# Nanobody replacements at a strand edge of a DUF2690 protein

The target was a DUF2690 domain-containing protein from Actinomycetes. Its binding site comprised several β-strands and adjoining loops, with exposed backbone beside a patch of hydrophobic and charged side chains.

Target sequence: MKKALPIIAAAVAGLLAPGVAHAETPPGCASAQQIGSTAYVKMGGQTAASVKQFAGCGTNWGYVFVWADWAAKYDLFHVTAAVTTDDGTNHGKVIGRVDQREVWSKATATIASCTRALGVVSLGEDGWSAYSSRRC

Starting nanobody (VHH): EVQLVESGGGVVQPGGSLRLSCAASGFTDDDPITYWYRQAAGIERELIARITFTGETNYVDSVKGRFTISRDNSENTMYLQMNSLRAEDTGLYYCAKFGRIGPHRLKLIWGQGTLVTVSS

The two are predicted to dock like this:
Amino acid sequence: MKKALPIIAAAVAGLLAPGVAHAETPPGCASAQQIGSTAYVKMGGQTAASVKQFAGCGTNWGYVFVWADWAAKYDLFHVTAAVTTDDGTNHGKVIGRVDQREVWSKATATIASCTRALGVVSLGEDGWSAYSSRRC
Amino acid sequence: EVQLVESGGGVVQPGGSLRLSCAASGFTDDDPITYWYRQAAGIERELIARITFTGETNYVDSVKGRFTISRDNSENTMYLQMNSLRAEDTGLYYCAKFGRIGPHRLKLIWGQGTLVTVSS
């Protein structure tokens, strides 16, 4: 007999703020929370990935999550996550393994700076990027 | 403006060695990976090796154990040490990096290539 799985879903109104309750947790900082708004890496008319910035444990993090329906169509992609300061410097850069869909940057000591998360999805000879909203 | 310049190609006998260089200029700090490709006559360019900004390397099977990619972080220069060269290694060797071509777009940027000829 299959067990019924409990559905744990908050009732979601179309007006909920970004960052309602599912823990996307960077390595080594369980208390980190998303700051600012999510951006989207667009490949033409398709969305490849979400880009989010997190803060916690005295640090910032960039986070990139490749969407399942995009990853079902495209193979041999790479993802880069970073935290970008206003001077254009990319901090804590991480590149994922081939076809890795979820990539965190390294923790960056940039809490005192205005920052965005950078996400890049690369496929063949092309790349697409997005920045999350700027937060100070 | 972004530029890649390969050098170090030449003519070598089978079993010989060459060291290729790739000098990068004009790239911004957002470039995580540098690649080596090669192209034999009549064939599409093929990726043979890559190195990340932290020094992690990957190779295709046909060059593993014979080729070593490395980089000098202080000089924006990447190297390909090629040992135990074979006739099938003959081709034009390119380095490549992603460069930003718009606010949301990147494209792989290529050098002009350096020719490696392995013949007896």

Numbering runs sequentially along each chain and follows no antibody scheme. All structures and outcomes here were predicted by a structural model and remain unverified by experiment.

At the start, the binder's CDR3 lay along a target strand, with His104, Leu106 and Leu108 pairing backbone to backbone with target Ser129, Gly127 and Glu125. Binder Arg105 and Lys107 formed salt bridges to target Asp126, while CDR1 and CDR2 met target Thr80, Lys93 and Ile95. Each variant was made from, and compared with, the current lead, initially this design.

## D31S, P32D, T52I and F53P

Binder Asp31 had no stable partner, while Pro32, Thr52 and Phe53 rested on target Thr80, Ile95 and Lys93, respectively. The model estimated that the four replacements boosted binding, and this variant became the current lead.

Binder Asp32 took over Asp29's salt bridge to target Lys93, and Ser31 only grazed the surface. Binder Ile52 and Pro53 both packed against target Ile95, with Ile52 also reaching target His78. Better hydrophobic coverage probably helped, though no replacement was isolated.

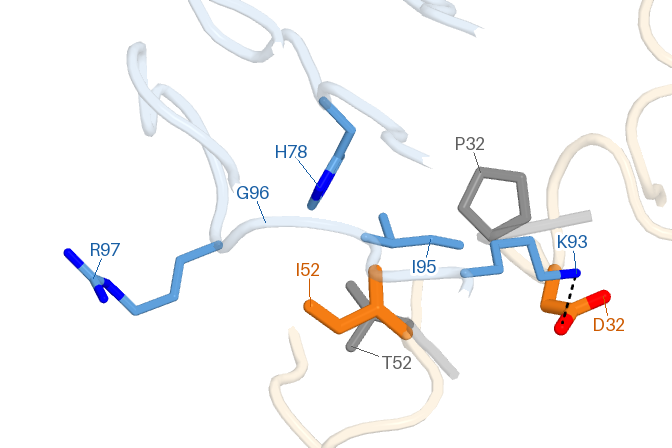
T52I and P32D near target His78, Lys93 and Ile95, with the old binder laid onto the new pose, old side chains gray, new ones orange and target residues blue. Here and below, any dashes link polar atoms that lie close in one sampled model; the discussion ignores those that don't recur across predictions.

## R50N, H104M, L106N and L108I

Binder Arg50 leaned on target His78, and His104, Leu106 and Leu108 supplied the strand pairing, with Leu106 also covering target Val120. The predicted consequence of replacing all four was a large loss of binding.

No reliable pose emerged to explain it. One possibility is that a polar asparagine at binder position 106 suited the target's valine poorly.

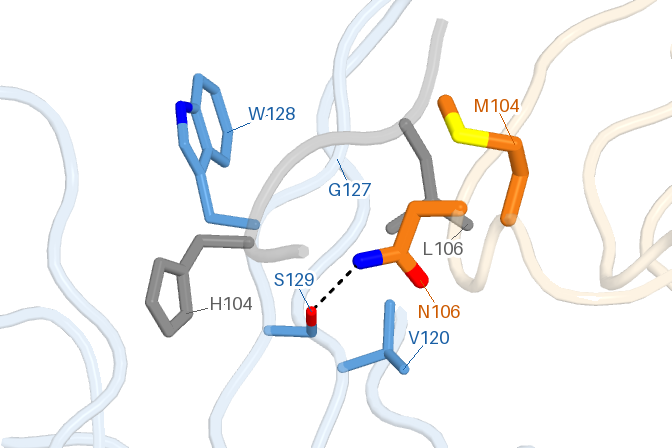
L106N and H104M beside target Val120, Gly127, Trp128 and Ser129.

## D30P and N58L

Binder Asp30 hydrogen-bonded to target Asn90, and Asn58 brushed target Val98. Introducing D30P and N58L was expected to leave binding about the same, so neither was kept.

Binder Pro30 packed against target Leu118 and made a backbone hydrogen bond to target Lys93, while Leu58 found no lasting partner. The contacts gained and lost apparently balanced.

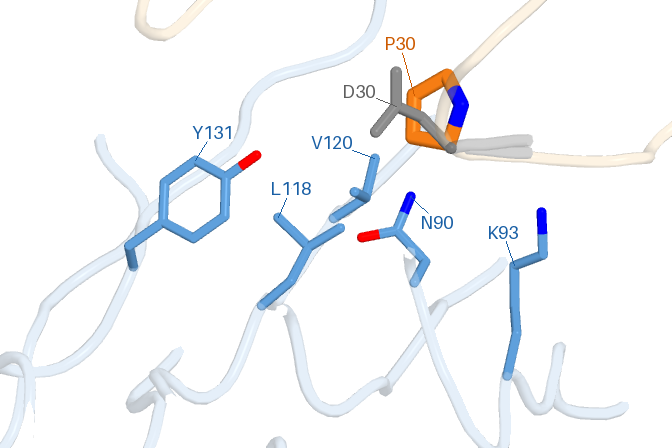
D30P among target Asn90, Lys93 and Leu118.

## S31V and T54S

Binder Ser31 sat at the fringe of target Thr80, Lys93, Ile95 and Ser122, and Thr54 made no persistent contact. S31V and T54S gave a tighter predicted binder, and both were carried forward.

Binder Val31 settled onto target Val120, while Ser54 remained unengaged. The small hydrophobic contact seemed the likelier contributor, although the replacements were not separated. The gain came despite binder Asp32 losing its salt bridge and Leu106 losing its own contact with target Val120.

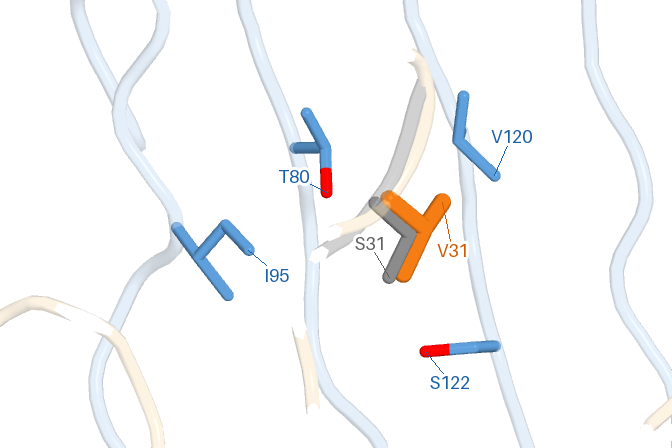
S31V facing target Thr80, Ile95, Val120 and Ser122.

## V31D, D32P, P53F and G102S

Binder Val31 and Pro53 covered target Val120 and Ile95, Asp32 skimmed target Lys93 and Ile95, and Gly102 had no regular partner. With all four replaced, modelled binding dropped sharply.

Binder Pro32 packed against target Lys93 and Ile95, but Asp31 and Phe53 made only glancing contacts, and Ile52 came off target Ile95. Weaker coverage of the hydrophobic patch, with a carboxylate in place of valine, was a plausible cause.

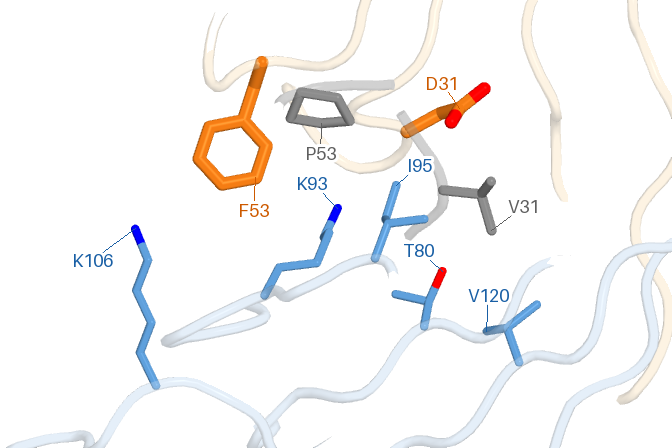
V31D and P53F near target Lys93, Ile95, Lys106 and Val120.

## I52Q, R100Y, H104S and R105Y

Binder Ile52 spanned target His78 and Ile95, Arg100 and His104 bonded to target Ser129, and Arg105 engaged target Asp126, Gly127 and Trp128. The model estimated that these replacements diminished binding.

Binder Tyr100 and Ser104 still bonded to target Ser129, but Gln52 no longer reached target His78. Binder Tyr105 offered target Asp126 a neutral hydrogen bond in place of a salt bridge. The lost packing and charge pairing may both have mattered.

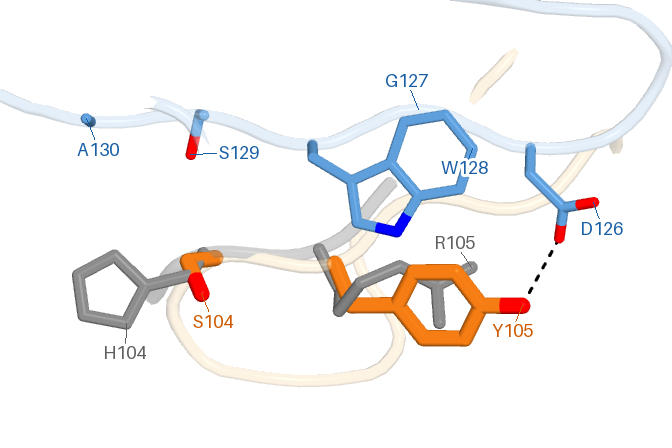
R105Y and H104S along target Asp126 through Ala130.

## I33V and F98D

Binder Ile33 lay against target His78 and Ile95, and Phe98 against target Ser122, Glu125 and Asp126. For complex formation, I33V with F98D meant a predicted loss.

Binder Val33 retained both partners, whereas Asp98 scarcely reached the target. Trading a broad aromatic ring for a negative charge near two acidic target residues was the more likely problem.

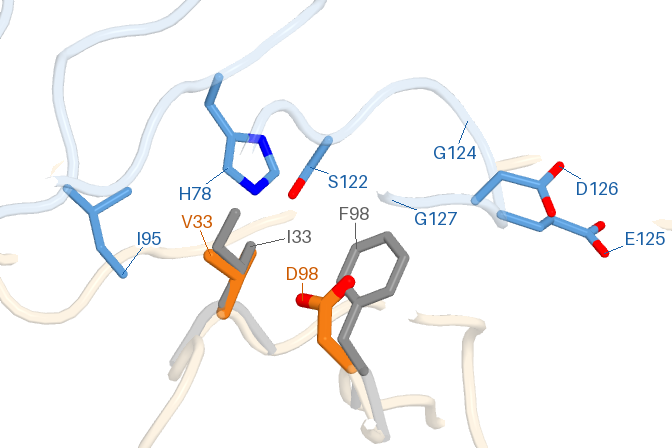
F98D and I33V with target His78, Ile95, Ser122, Glu125 and Asp126.

## R50M and F98Q

Binder Arg50 both packed against and hydrogen-bonded to target His78, while Phe98 covered target Ser122 and the acidic loop. Introducing R50M and F98Q was predicted to lower binding.

Binder Met50 kept only the packing. Binder Gln98 formed hydrogen bonds to target Ser122 and the Asp126 backbone, but such bonds compete with water and perhaps could not repay the loss of the ring.

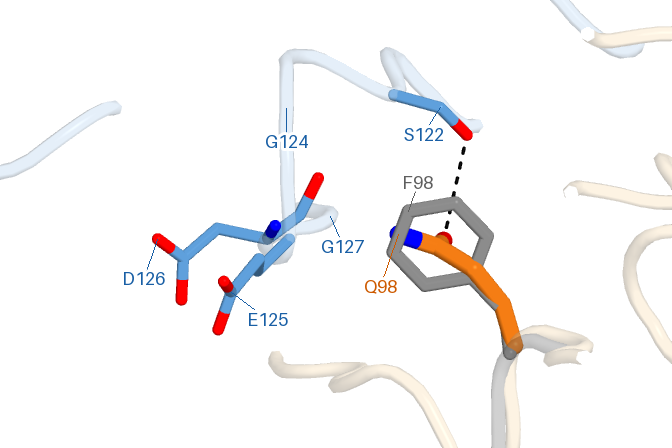
F98Q beside target Ser122, Glu125 and Asp126.

## D29E, E56R, F98I and L106V

Binder Asp29 grazed target Asn90 and Lys93, Glu56 met target Arg97 and Val98, Phe98 covered the acidic loop, and Leu106 paired with target Gly127. Replacing them produced a far looser binder in the prediction.

The complex could not be placed with confidence. Repulsion between binder Arg56 and target Arg97, or poorly fitting β-branched side chains in CDR3, remained conjectures.

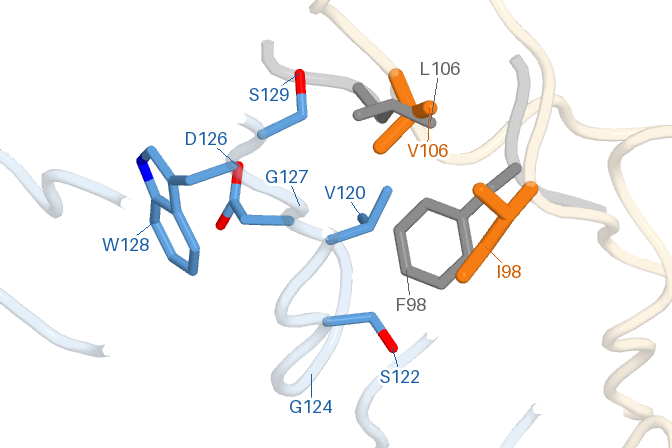
L106V and F98I, laid onto the earlier design's pose, near target Val120, Ser122 and Gly127.

## D30L, D32Y, P103S and R105H

Binder Asp30 bonded to target Asn90, Asp32 brushed target Lys93 and Ile95, the Pro103 backbone bonded to target Ser129, and Arg105 paired with target Asp126. When these replacements were tried, computed binding fell steeply.

Binder Leu30 and Tyr32 found contacts with target Thr80, but Ser103 lost the backbone bond and His105 reduced the salt bridge to a hydrogen bond. Binder Glu56 also left target Arg97 and Val98. These losses presumably outweighed the new CDR1 contacts.

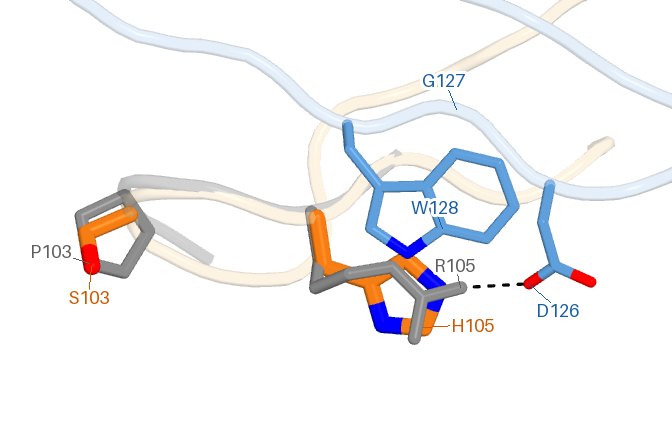
R105H and P103S with target Asp126, Gly127 and Trp128.

## V31D, I33V, I52T and L108A

Binder Val31 touched target Val120, Ile33 and Ile52 shared target His78 and Ile95, and Leu108 paired with target Glu125. The model estimated that this set greatly diminished binding.

Binder Ala108 preserved its contacts, but Asp31 left target Val120, Val33 lost target His78, and Thr52 disengaged. Stripping the hydrophobic patch at three positions probably explained the result.

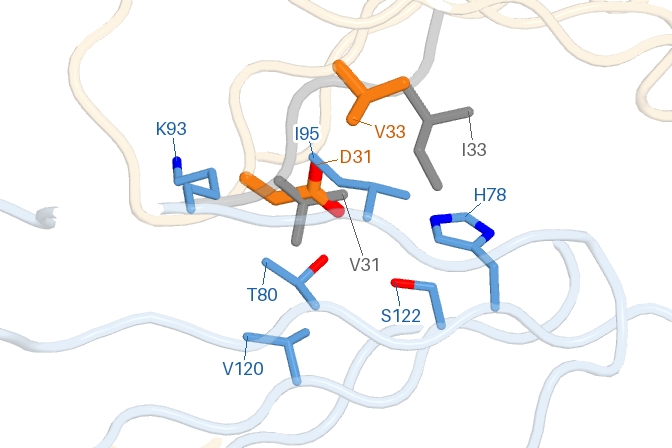
I33V and V31D near target His78, Lys93, Ile95 and Val120.

## V31M and D32V

Binder Val31 sat on target Val120, while Asp32 only skirted target Lys93 and Ile95. The computed consequence of V31M and D32V was a large loss.

Both new side chains kept similar contacts, although binder Arg50 and Glu56 lost hydrogen bonds to target His78 and Val98. Methionine may have been too long, but the contacts did not readily explain so large an effect.

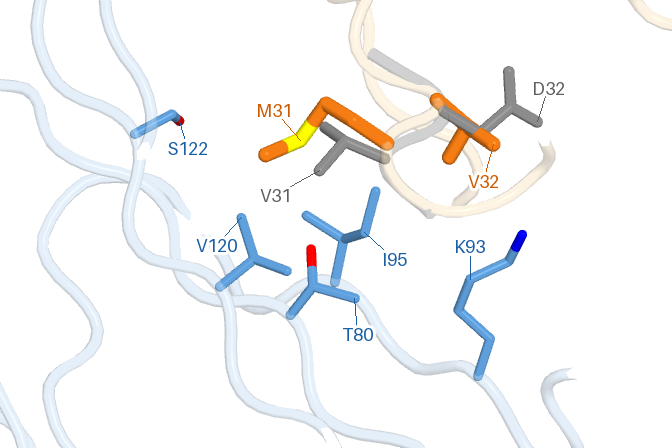
V31M and D32V facing target Lys93, Ile95 and Val120.

## D30E, I52R, F98L and L108I

Binder Asp30 bonded to target Asn90, Ile52 covered target His78 and Ile95, and Phe98 and Leu108 met the loop around target Glu125. Introducing the four replacements was expected to lower binding severely.

The model settled on no dependable arrangement. A long, charged arginine at binder position 52, near target Ile95 and Arg97, was one suspect.

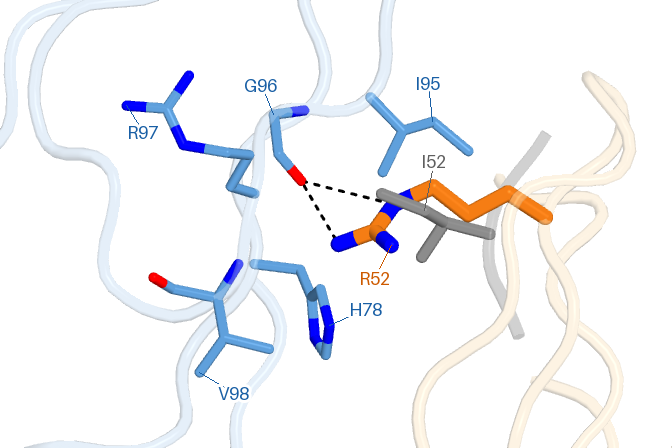
I52R beside target His78, Ile95 and Arg97.

## D30P and R100N

Binder Asp30 and Arg100 hydrogen-bonded to target Asn90 and Ser129, respectively. D30P with R100N made the binder neither appreciably tighter nor looser in the model, and the current lead stood.

Binder Pro30 again engaged target Lys93 and Leu118, while Asn100 made no consistent contact. The arginine's bond therefore seemed dispensable, at least alongside this proline.

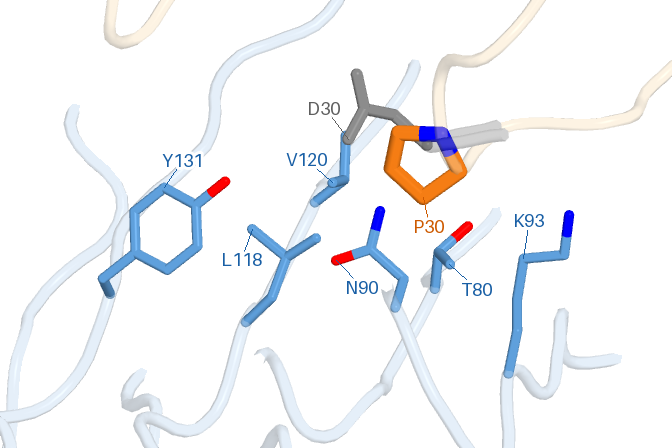
D30P with target Thr80, Asn90, Lys93 and Leu118.

## D32L, R105L, L106P and L108E

Binder Asp32 lay at the margin of target Lys93 and Ile95, while Arg105, Leu106 and Leu108 gripped target Glu125 through Trp128. With these replaced, predicted binding dropped steeply.

There was no trustworthy pose, but the chemistry suggested reasons. In the binder, Pro106 lacked an amide hydrogen for strand pairing, Leu105 could form no salt bridge, and Glu108 brought negative charge toward the target's acidic loop.

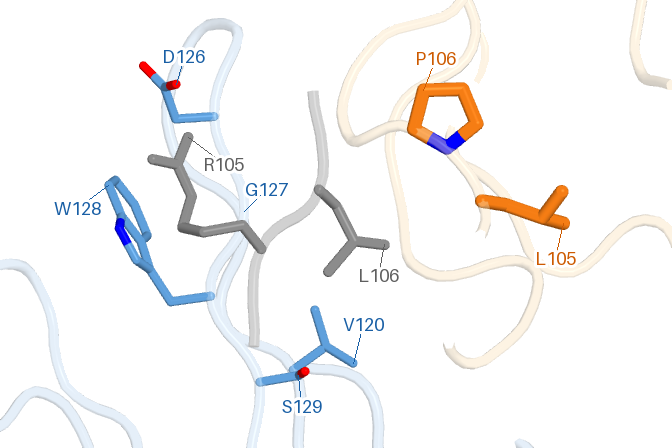
L106P and R105L, laid onto the earlier design's pose, along target Asp126, Gly127 and Trp128.

## D32P and I52T

These replacements restored two starting residues, where binder Asp32 grazed target Lys93 and Ile95 and Ile52 packed against target His78 and Ile95. The model estimated that the pair diminished binding.

Binder Pro32 rested on target Ile95, but Thr52 lost contact, Arg50 lost its hydrogen bond, and Glu56 left its partners. This suggested that isoleucine helped seat the surrounding CDR2, though the proline could have shared the blame.

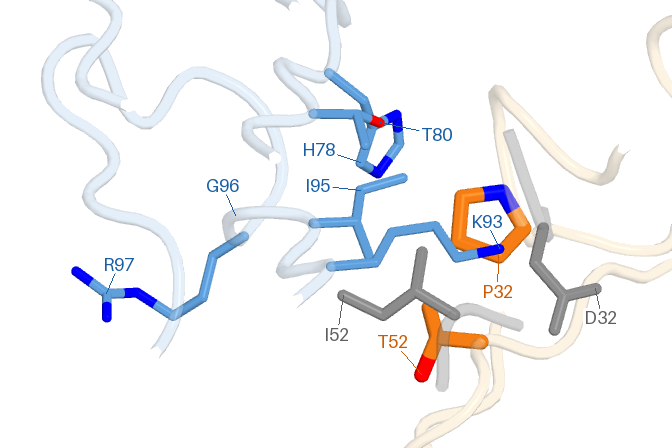
D32P and I52T near target His78, Lys93, Ile95 and Arg97.

## T34S and G99Q

Neither binder Thr34 nor Gly99 had a steady partner on the target. The predicted consequence of T34S and G99Q was a gain in binding, and the variant became the current lead.

Neither new residue engaged the target. Elsewhere, binder Leu106 regained target Val120, and Asp30 lost its bond to target Asn90. An indirect effect on loop shape was possible, but the contacts did not establish a cause.

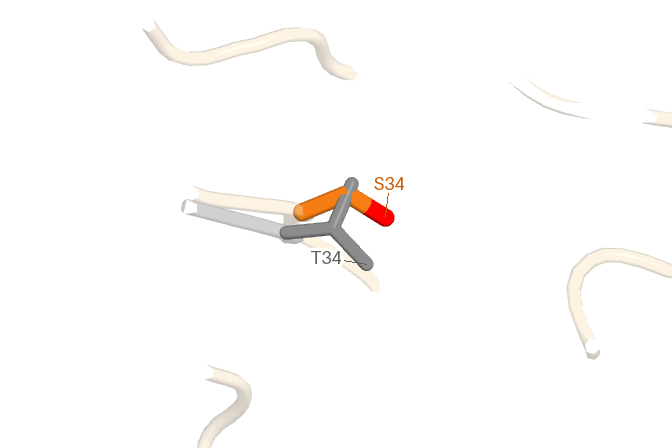
T34S, with no target residue near enough to be drawn.

## D30G, D32L, R50H and I52L

Binder Asp30 and Asp32 made only marginal contacts, including with target Lys93. Binder Arg50 leaned on target His78, and Ile52 on target His78 and Ile95. Introducing these replacements was predicted to lower binding greatly, so they were not kept.

Without a reliable pose, the cause stayed open. A more flexible CDR1 or altered packing around target His78 might have contributed.

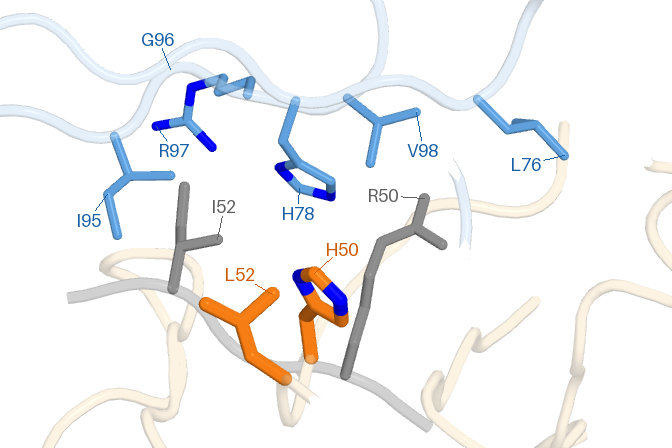
R50H and I52L beside target Leu76, His78 and Ile95.

## The final design and what the target favors

The best design was the variant that added T34S and G99Q. Relative to the start it carried D31V, P32D, T34S, T52I, F53P, T54S and G99Q, with far better predicted binding and a confidently modelled interface.

Final sequence: EVQLVESGGGVVQPGGSLRLSCAASGFTDDVDISYWYRQAAGIERELIARIIPSGETNYVDSVKGRFTISRDNSENTMYLQMNSLRAEDTGLYYCAKFQRIGPHRLKLIWGQGTLVTVSS

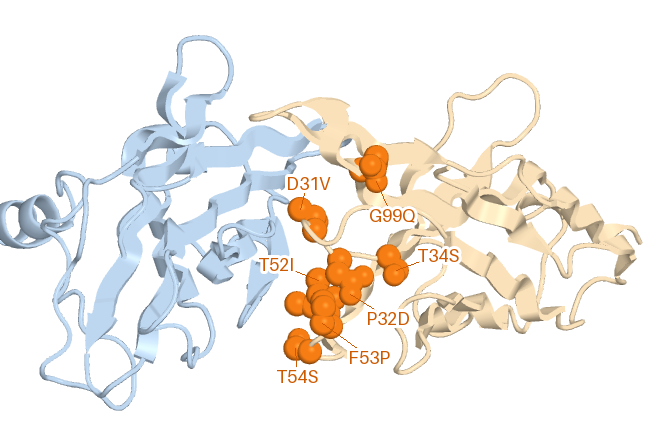
The whole final complex, with the target pale blue, the binder pale orange and side chains that differ from the start as orange spheres.

The predictions favored a binder whose CDR3 backbone, at positions 104, 106 and 108, paired with target Ser129, Gly127 and Glu125. Around that pairing, binder Arg105 and Lys107 supplied positive charge for target Asp126, while Phe98 and Trp110 laid aromatic surfaces against the acidic loop.

On the neighboring patch, they favored aliphatic side chains: binder Val31 and Leu106 on target Val120, Ile33 and Ile52 on target His78 and Ile95, and Pro53 on target Ile95. Binder Arg50 and Glu56 flanked these, against target His78 and Arg97. Binder positions 30, 58 and 100 tolerated some change.

Because replacements always came in groups, the warnings about individual positions are inferences. The predictions argued against aspartate or a long side chain at binder position 31, hydrophobic replacements for Asp32, and polar or charged residues at 52. They also disfavored giving up the ring at 98, the positive charge at 105 or the leucine at 106.